A binder to this part of FlgN, a flagellar protein from Clostridia, had to cover a mostly helical surface where leucine, isoleucine and methionine lay among charged side chains. The problem was to bury the greasy groups without stranding the polar ones.

The target sequence: MQIDNIEEMKILLIEIEEVFTNLDDVKKDIENKICIKEAEQEDYLHELELAKLNGIEIMKVSNALIKTRKERRILKNKLELINTLKGYTDKYITKGIIADTKQAIQNINTLKSNQEAKEYTPRVVKGLKCAKKKKEE

The starting binder, 63 residues long: SRELRARLRAVLEEARDRGVLSERAYERTSATFFREAAEAGGPAGDALLESQTRVMRELLRHQ

All structures were modelled, and each gain or loss in binding was a computed verdict rather than a measurement. Every substitution was made in the binder, and each mutant was compared with the parent sequence, the best design up to that point.

## Mutant 1: position 59

Leucine 59, which lay against the target's Leu65 and Ile66 from helix 3, was changed to methionine. Predicted affinity fell. Methionine reached the same two residues, so the contacts offered no explanation, though its greater flexibility may have carried a cost.

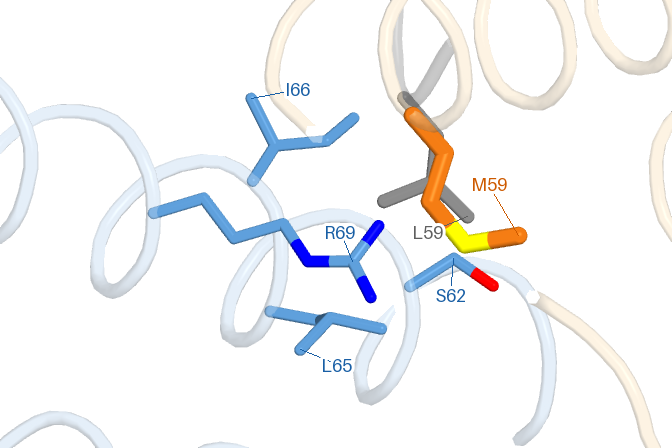
Leucine 59 to methionine near target Leu65 and Ile66, with the old side chain gray, the new one orange and target residues blue. In every panel, a dashed line is a polar contact in that particular model; the description keeps to bonds found in a majority of the models.

## Mutant 2: positions 56 and 62

This mutant combined methionine 56 to phenylalanine with histidine 62 to serine, both in helix 3. Met56 had grazed the target's Ser62, while His62 touched target Lys70 and made a backbone hydrogen bond to Arg69. The pair was computed to be favorable and was carried forward. Phe56 rested against target Ser62, the new serine only brushed the target, and binder Gln52 gained contact with target Met59. The ring plausibly filled space better, but the substitutions were not tested separately.

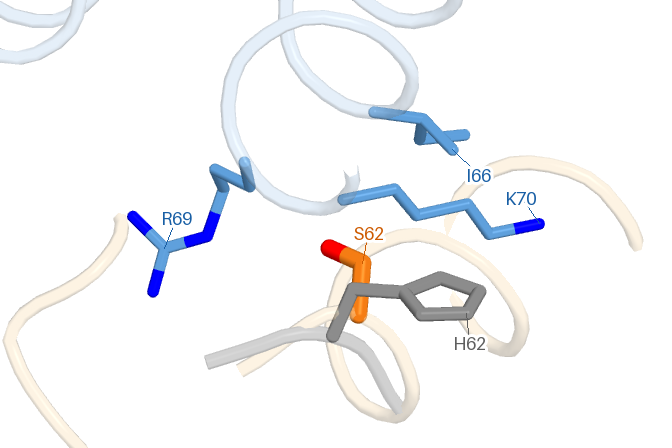
Histidine 62 to serine beside target Ile66, Arg69 and Lys70.

## Mutant 3: positions 36 and 55

Glutamate 36 to aspartate was paired with valine 55 to glutamate. Glu36, in helix 2, had hydrogen-bonded to the backbone of target Gly55, and Val55, in helix 3, had touched target Met59. The calculation strongly disfavored the mutant, and no reliable complex emerged. Aspartate may have been too short, or the new charge unwelcome beside methionine.

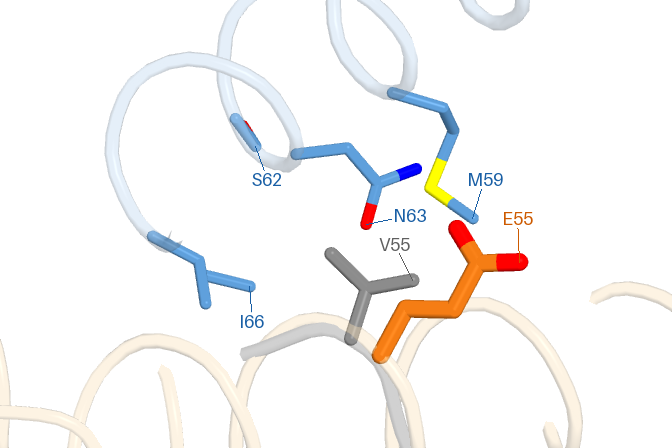
Valine 55 to glutamate, overlaid on the parent pose near target Met59, Ser62, Asn63 and Ile66.

## Mutant 4: positions 25 and 56

Alanine 25 was changed to leucine, and phenylalanine 56 to tyrosine. The alanine, in helix 2, had faced target Leu48 and Glu49, and the ring had met target Ser62. Predicted affinity dropped sharply. The binder could not be placed with confidence, so crowding by leucine and burial of the tyrosine hydroxyl remained guesses.

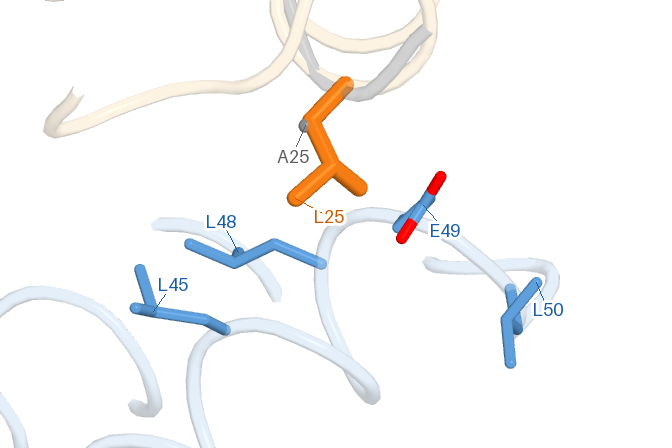
Alanine 25 to leucine, overlaid on the parent pose near target Leu45, Leu48 and Glu49.

## Mutant 5: position 63

Glutamine 63, the binder's terminal residue, leaned on target Arg69 and was changed to glutamate. Predicted affinity was essentially unchanged, and the parent sequence stayed. Glutamate formed a salt bridge with Arg69, but an exposed ion pair may barely repay the cost of displacing water.

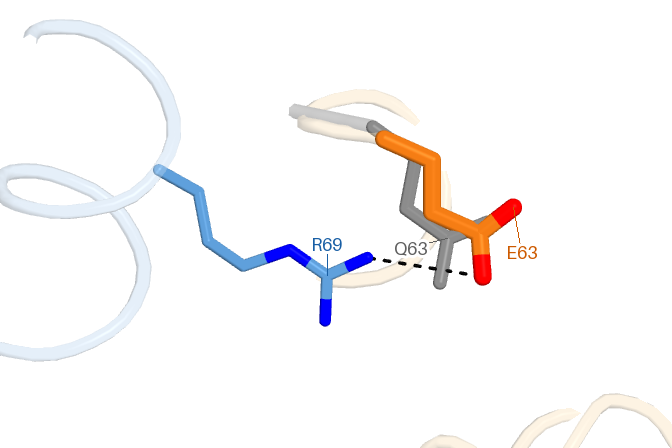
Glutamine 63 to glutamate beside target Arg69.

## Mutant 6: position 63

Glutamine 63, the neighbor of target Arg69, was next changed to leucine. This was expected to reduce affinity. Leucine only skimmed target Arg69 and Arg73, apparently giving up a polar contact without finding a nonpolar surface in return.

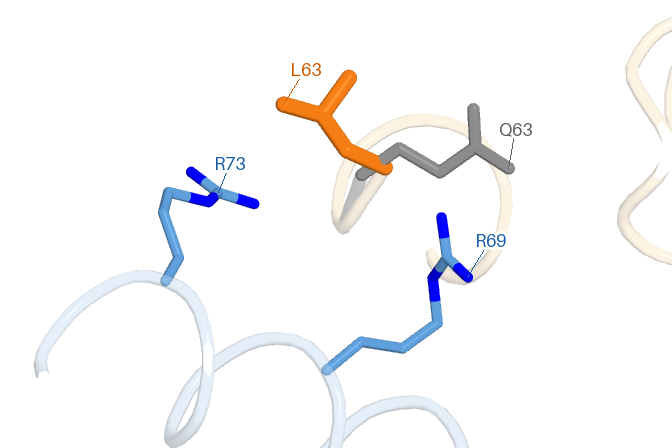
Glutamine 63 to leucine near target Arg69 and Arg73.

## Mutant 7: positions 25 and 29

Alanine 25 to threonine came with threonine 29 to isoleucine, both in helix 2. Ala25 had touched target Leu48 and Glu49, while Thr29 scarcely reached target Ile58. The mutant was superior by the score and became the parent sequence. Thr25 kept both partners, Ile29 settled against Ile58, and binder Arg28 gained contact with target Glu49. Better hydrophobic packing at 29 was a reasonable explanation, although either substitution could have contributed.

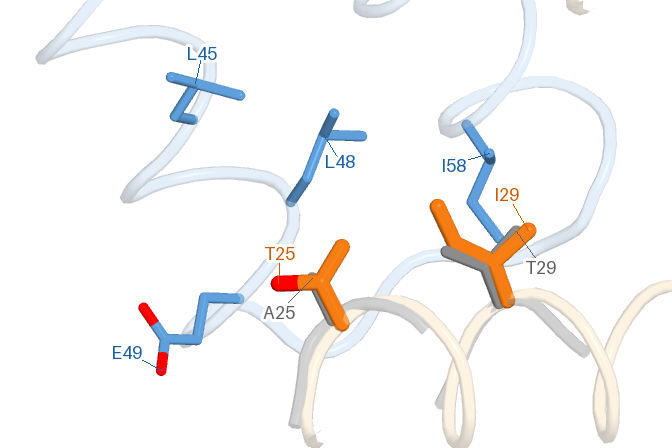
Alanine 25 to threonine and threonine 29 to isoleucine, with target Leu48, Glu49 and Ile58.

## Mutant 8: position 63

Glutamine 63, now only lightly touching target Arg69 and Arg73, was changed to tryptophan. Predicted affinity rose, and the substitution was kept. Trp63 spread across target Gln41, Leu45, Leu65 and Arg69, with a backbone hydrogen bond to the arginine. The broad indole probably covered a patch that leucine had been too small to span. Elsewhere, binder Ser22 gained a hydrogen bond to target Glu49 and Phe56 reached target Ile58, while binder Arg28 lost its packing against Glu49 and binder Ser62 lost one hydrogen bond to Arg69.

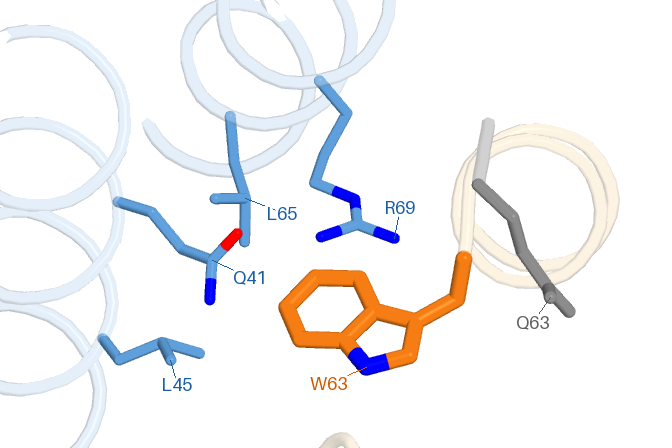
Glutamine 63 to tryptophan among target Gln41, Leu45, Leu65 and Arg69.

## Mutant 9: positions 24 and 28

In helix 2, arginine 24 was changed to leucine and arginine 28 to lysine. Arg24 had lain against target Glu49, and Arg28 had hydrogen-bonded to the backbone of target Glu49 and Ala51. The calculation was indifferent, so the parent sequence was retained. Lysine preserved both bonds, while Leu24 hardly met Glu49 and binder Ser22 lost its bond there, suggesting that these last two contacts were worth little.

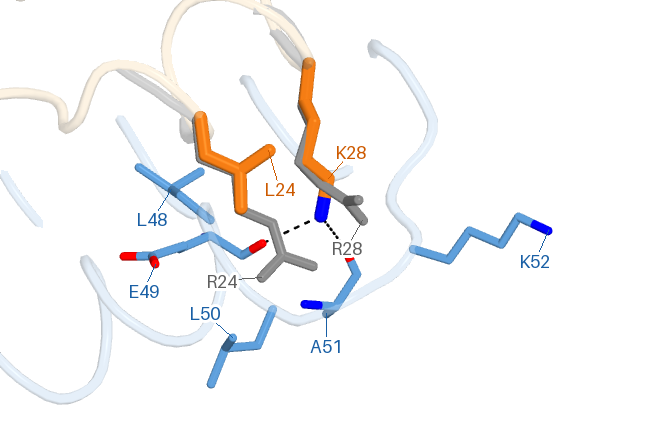
Arginine 24 to leucine and arginine 28 to lysine, near target Glu49 and Ala51.

## Mutant 10: positions 33 and 58

Phenylalanine 33 to lysine accompanied glutamate 58 to leucine. Phe33, in helix 2, had covered target Gly55, Ile58 and Met59; Glu58, in helix 3, had touched target Ile66 and paired with Lys70. The combination was computed to be highly unfavorable, with no trustworthy binding mode. Putting charge on a hydrophobic patch and removing a salt bridge could each have hurt.

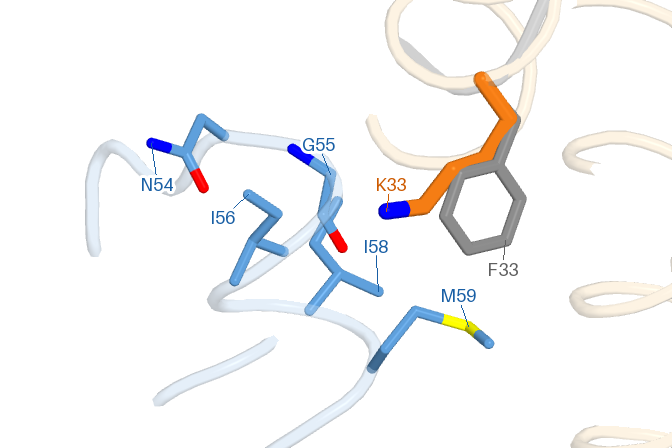
Phenylalanine 33 to lysine, overlaid on the parent pose near target Gly55, Ile58 and Met59.

## Mutant 11: position 36

Glutamate 36, hydrogen-bonded to the backbone of target Gly55, was changed to lysine. This alone was expected to reduce affinity greatly, and the model found no convincing placement. The carboxylate had probably accepted a bond from a backbone NH at the start of a target helix, which lysine could not do.

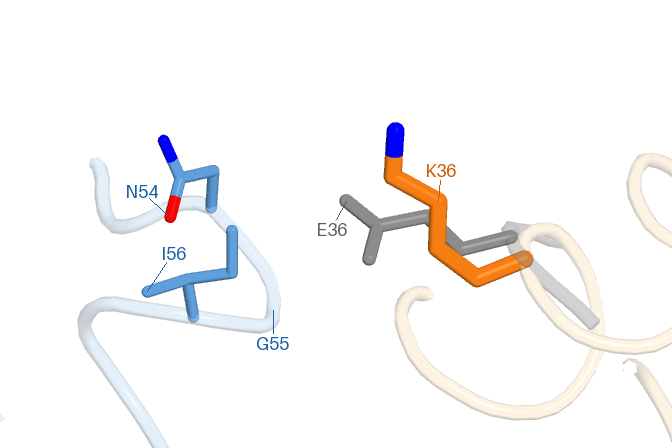
Glutamate 36 to lysine near target Asn54, Gly55 and Ile56.

## Mutant 12: position 36

Glutamate 36, the partner of target Gly55, was then changed to arginine. The mutant was far inferior by the score. Arg36 made no persistent contact, binder Thr32 lost target Asn54, and Phe56 lost target Ile58. Like lysine, arginine offered donors where an acceptor seemed to be needed.

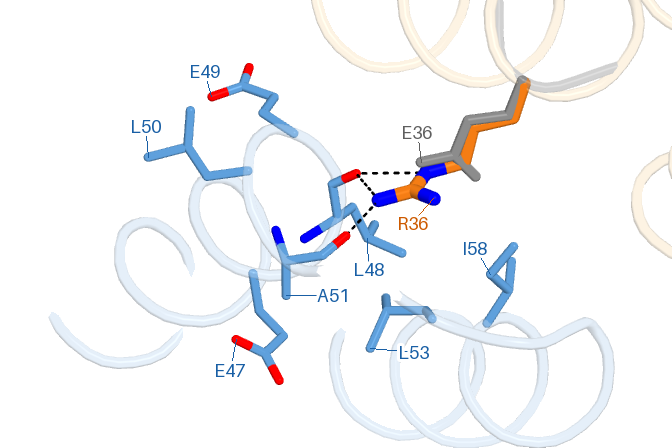
Glutamate 36 to arginine, with the old binder overlaid on the new pose near target Leu53 and Ile58.

## Mutant 13: positions 55 and 59

Valine 55 to glutamate was combined with leucine 59 to isoleucine. Val55 had contacted target Met59 and Asn63, and Leu59 target Leu65 and Ile66. Predicted affinity fell steeply. Glu55 lay against target Met59, Ser62 and Ile66, Ile59 kept leucine's partners, and binder Ser62 lost its packing against target Arg69. A carboxylate buried without a countercharge would fit this result and that of mutant 3, but it was never tested alone.

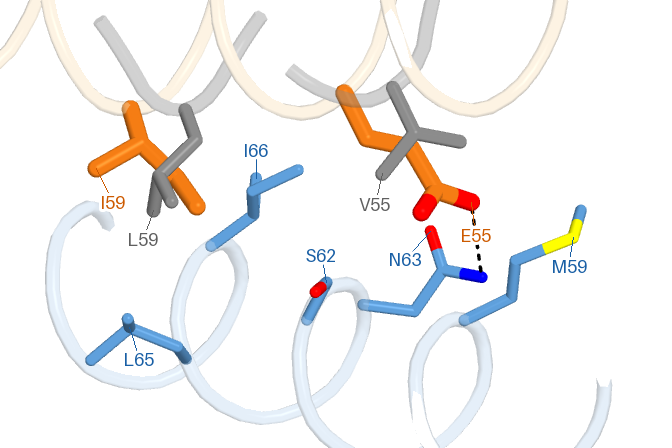
Valine 55 to glutamate and leucine 59 to isoleucine, facing target Met59, Ser62, Leu65 and Ile66.

## Mutant 14: positions 25 and 59

Threonine 25, against target Leu48 and Glu49, was changed to lysine, and leucine 59, against target Leu65 and Ile66, to isoleucine. The calculation heavily disfavored the pair. Lys25 formed salt bridges with target Glu42 and Glu49 and a hydrogen bond to His46, but the binder shifted. Ile59 lacked the Ile66 contact, and binder Arg28 lost its bond to target Ala51. The new polar contacts apparently could not offset the disturbed fit, whichever substitution caused it.

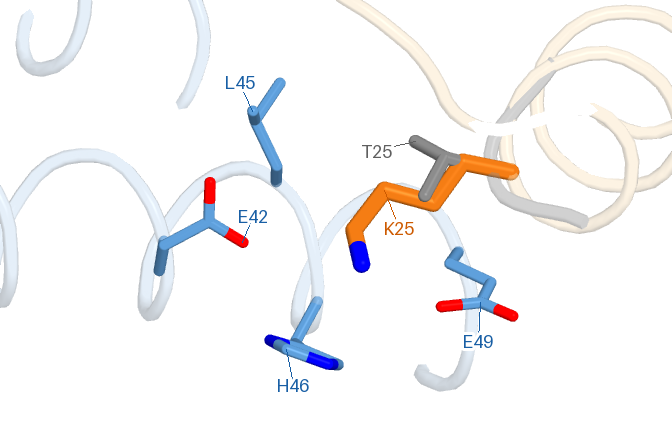
Threonine 25 to lysine, with the old binder overlaid on the new pose near target Glu42, Leu45, His46 and Glu49.

## Mutant 15: positions 25 and 63

Threonine 25 to asparagine was joined by tryptophan 63 to glutamate. Thr25 had met target Leu48 and Glu49, and Trp63 had spanned target Gln41, Leu45, Leu65 and Arg69. The result was computed to be very unfavorable, and the complex could not be modelled reliably. Both substitutions removed nonpolar surface, but glutamate at 63 had been tolerated earlier, so asparagine may have shared the blame.

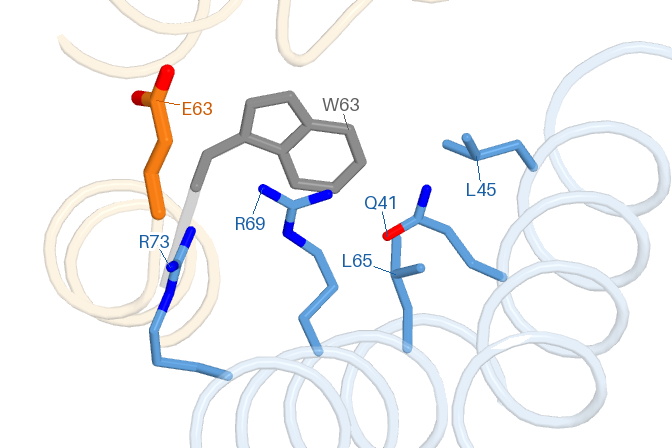
Tryptophan 63 to glutamate near target Gln41, Leu45, Leu65 and Arg69.

## Mutant 16: positions 32 and 63

Threonine 32 was changed to alanine, and tryptophan 63 to glutamine. Thr32, in helix 2, had touched target Asn54 and Ile58, while Trp63 covered the patch around target Leu45 and Leu65. Predicted affinity plunged, and the binder's position became uncertain. Reverting to glutamine presumably surrendered the earlier gain, and trimming Thr32 may have deepened the loss.

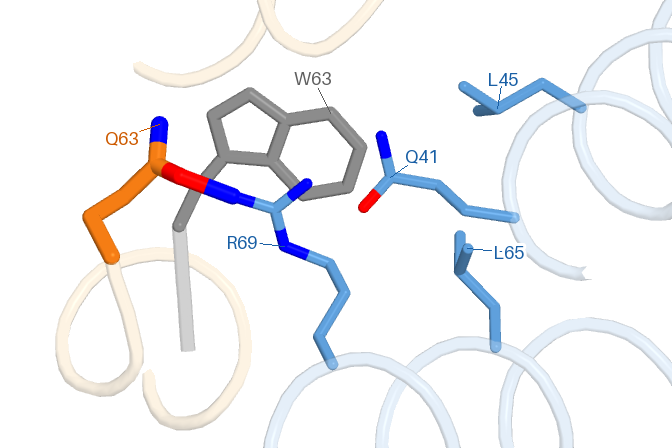
Tryptophan 63 to glutamine near target Gln41, Leu45, Leu65 and Arg69.

## What the predictions favored

The best design was mutant 8, which carried Thr25, Ile29, Phe56, Ser62 and Trp63. It had a confidently modelled interface and was far superior to the start by the score.

Its sequence: SRELRARLRAVLEEARDRGVLSERTYERISATFFREAAEAGGPAGDALLESQTRVFRELLRSW

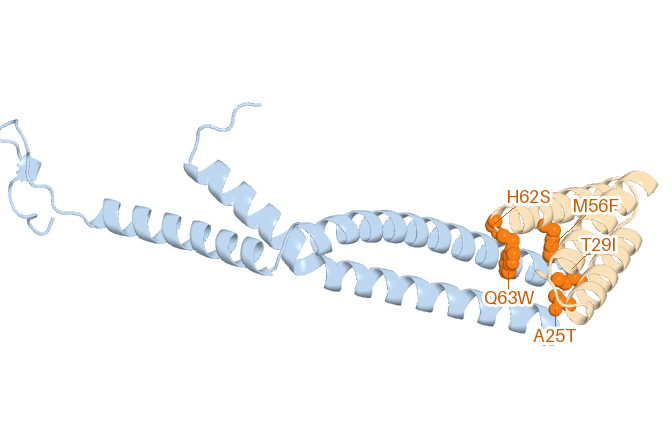
The final complex, with the target pale blue, the binder pale orange and side chains that differ from the start shown as orange spheres.

The predictions favored hydrophobic cover for target Ile58 and Met59, supplied by binder Ile29, Phe33, Val55 and Phe56 with Thr32 alongside, and leucine rather than methionine at binder position 59 against target Leu65 and Ile66. The clearest single preferences were a large aromatic at binder position 63 and glutamate at 36, facing the backbone of target Gly55. The best designs also kept a compact residue at binder position 25, a donor at 28 for the target's backbone, and Glu58 opposite target Lys70, although none of these was tested alone.

The things to avoid were a positive charge at binder position 36 and, on evidence from paired substitutions, charges at 33 or 55, long side chains at 25 and isoleucine at 59. Adding salt bridges brought no predicted gain, whereas every favored mutant extended nonpolar contact with the target.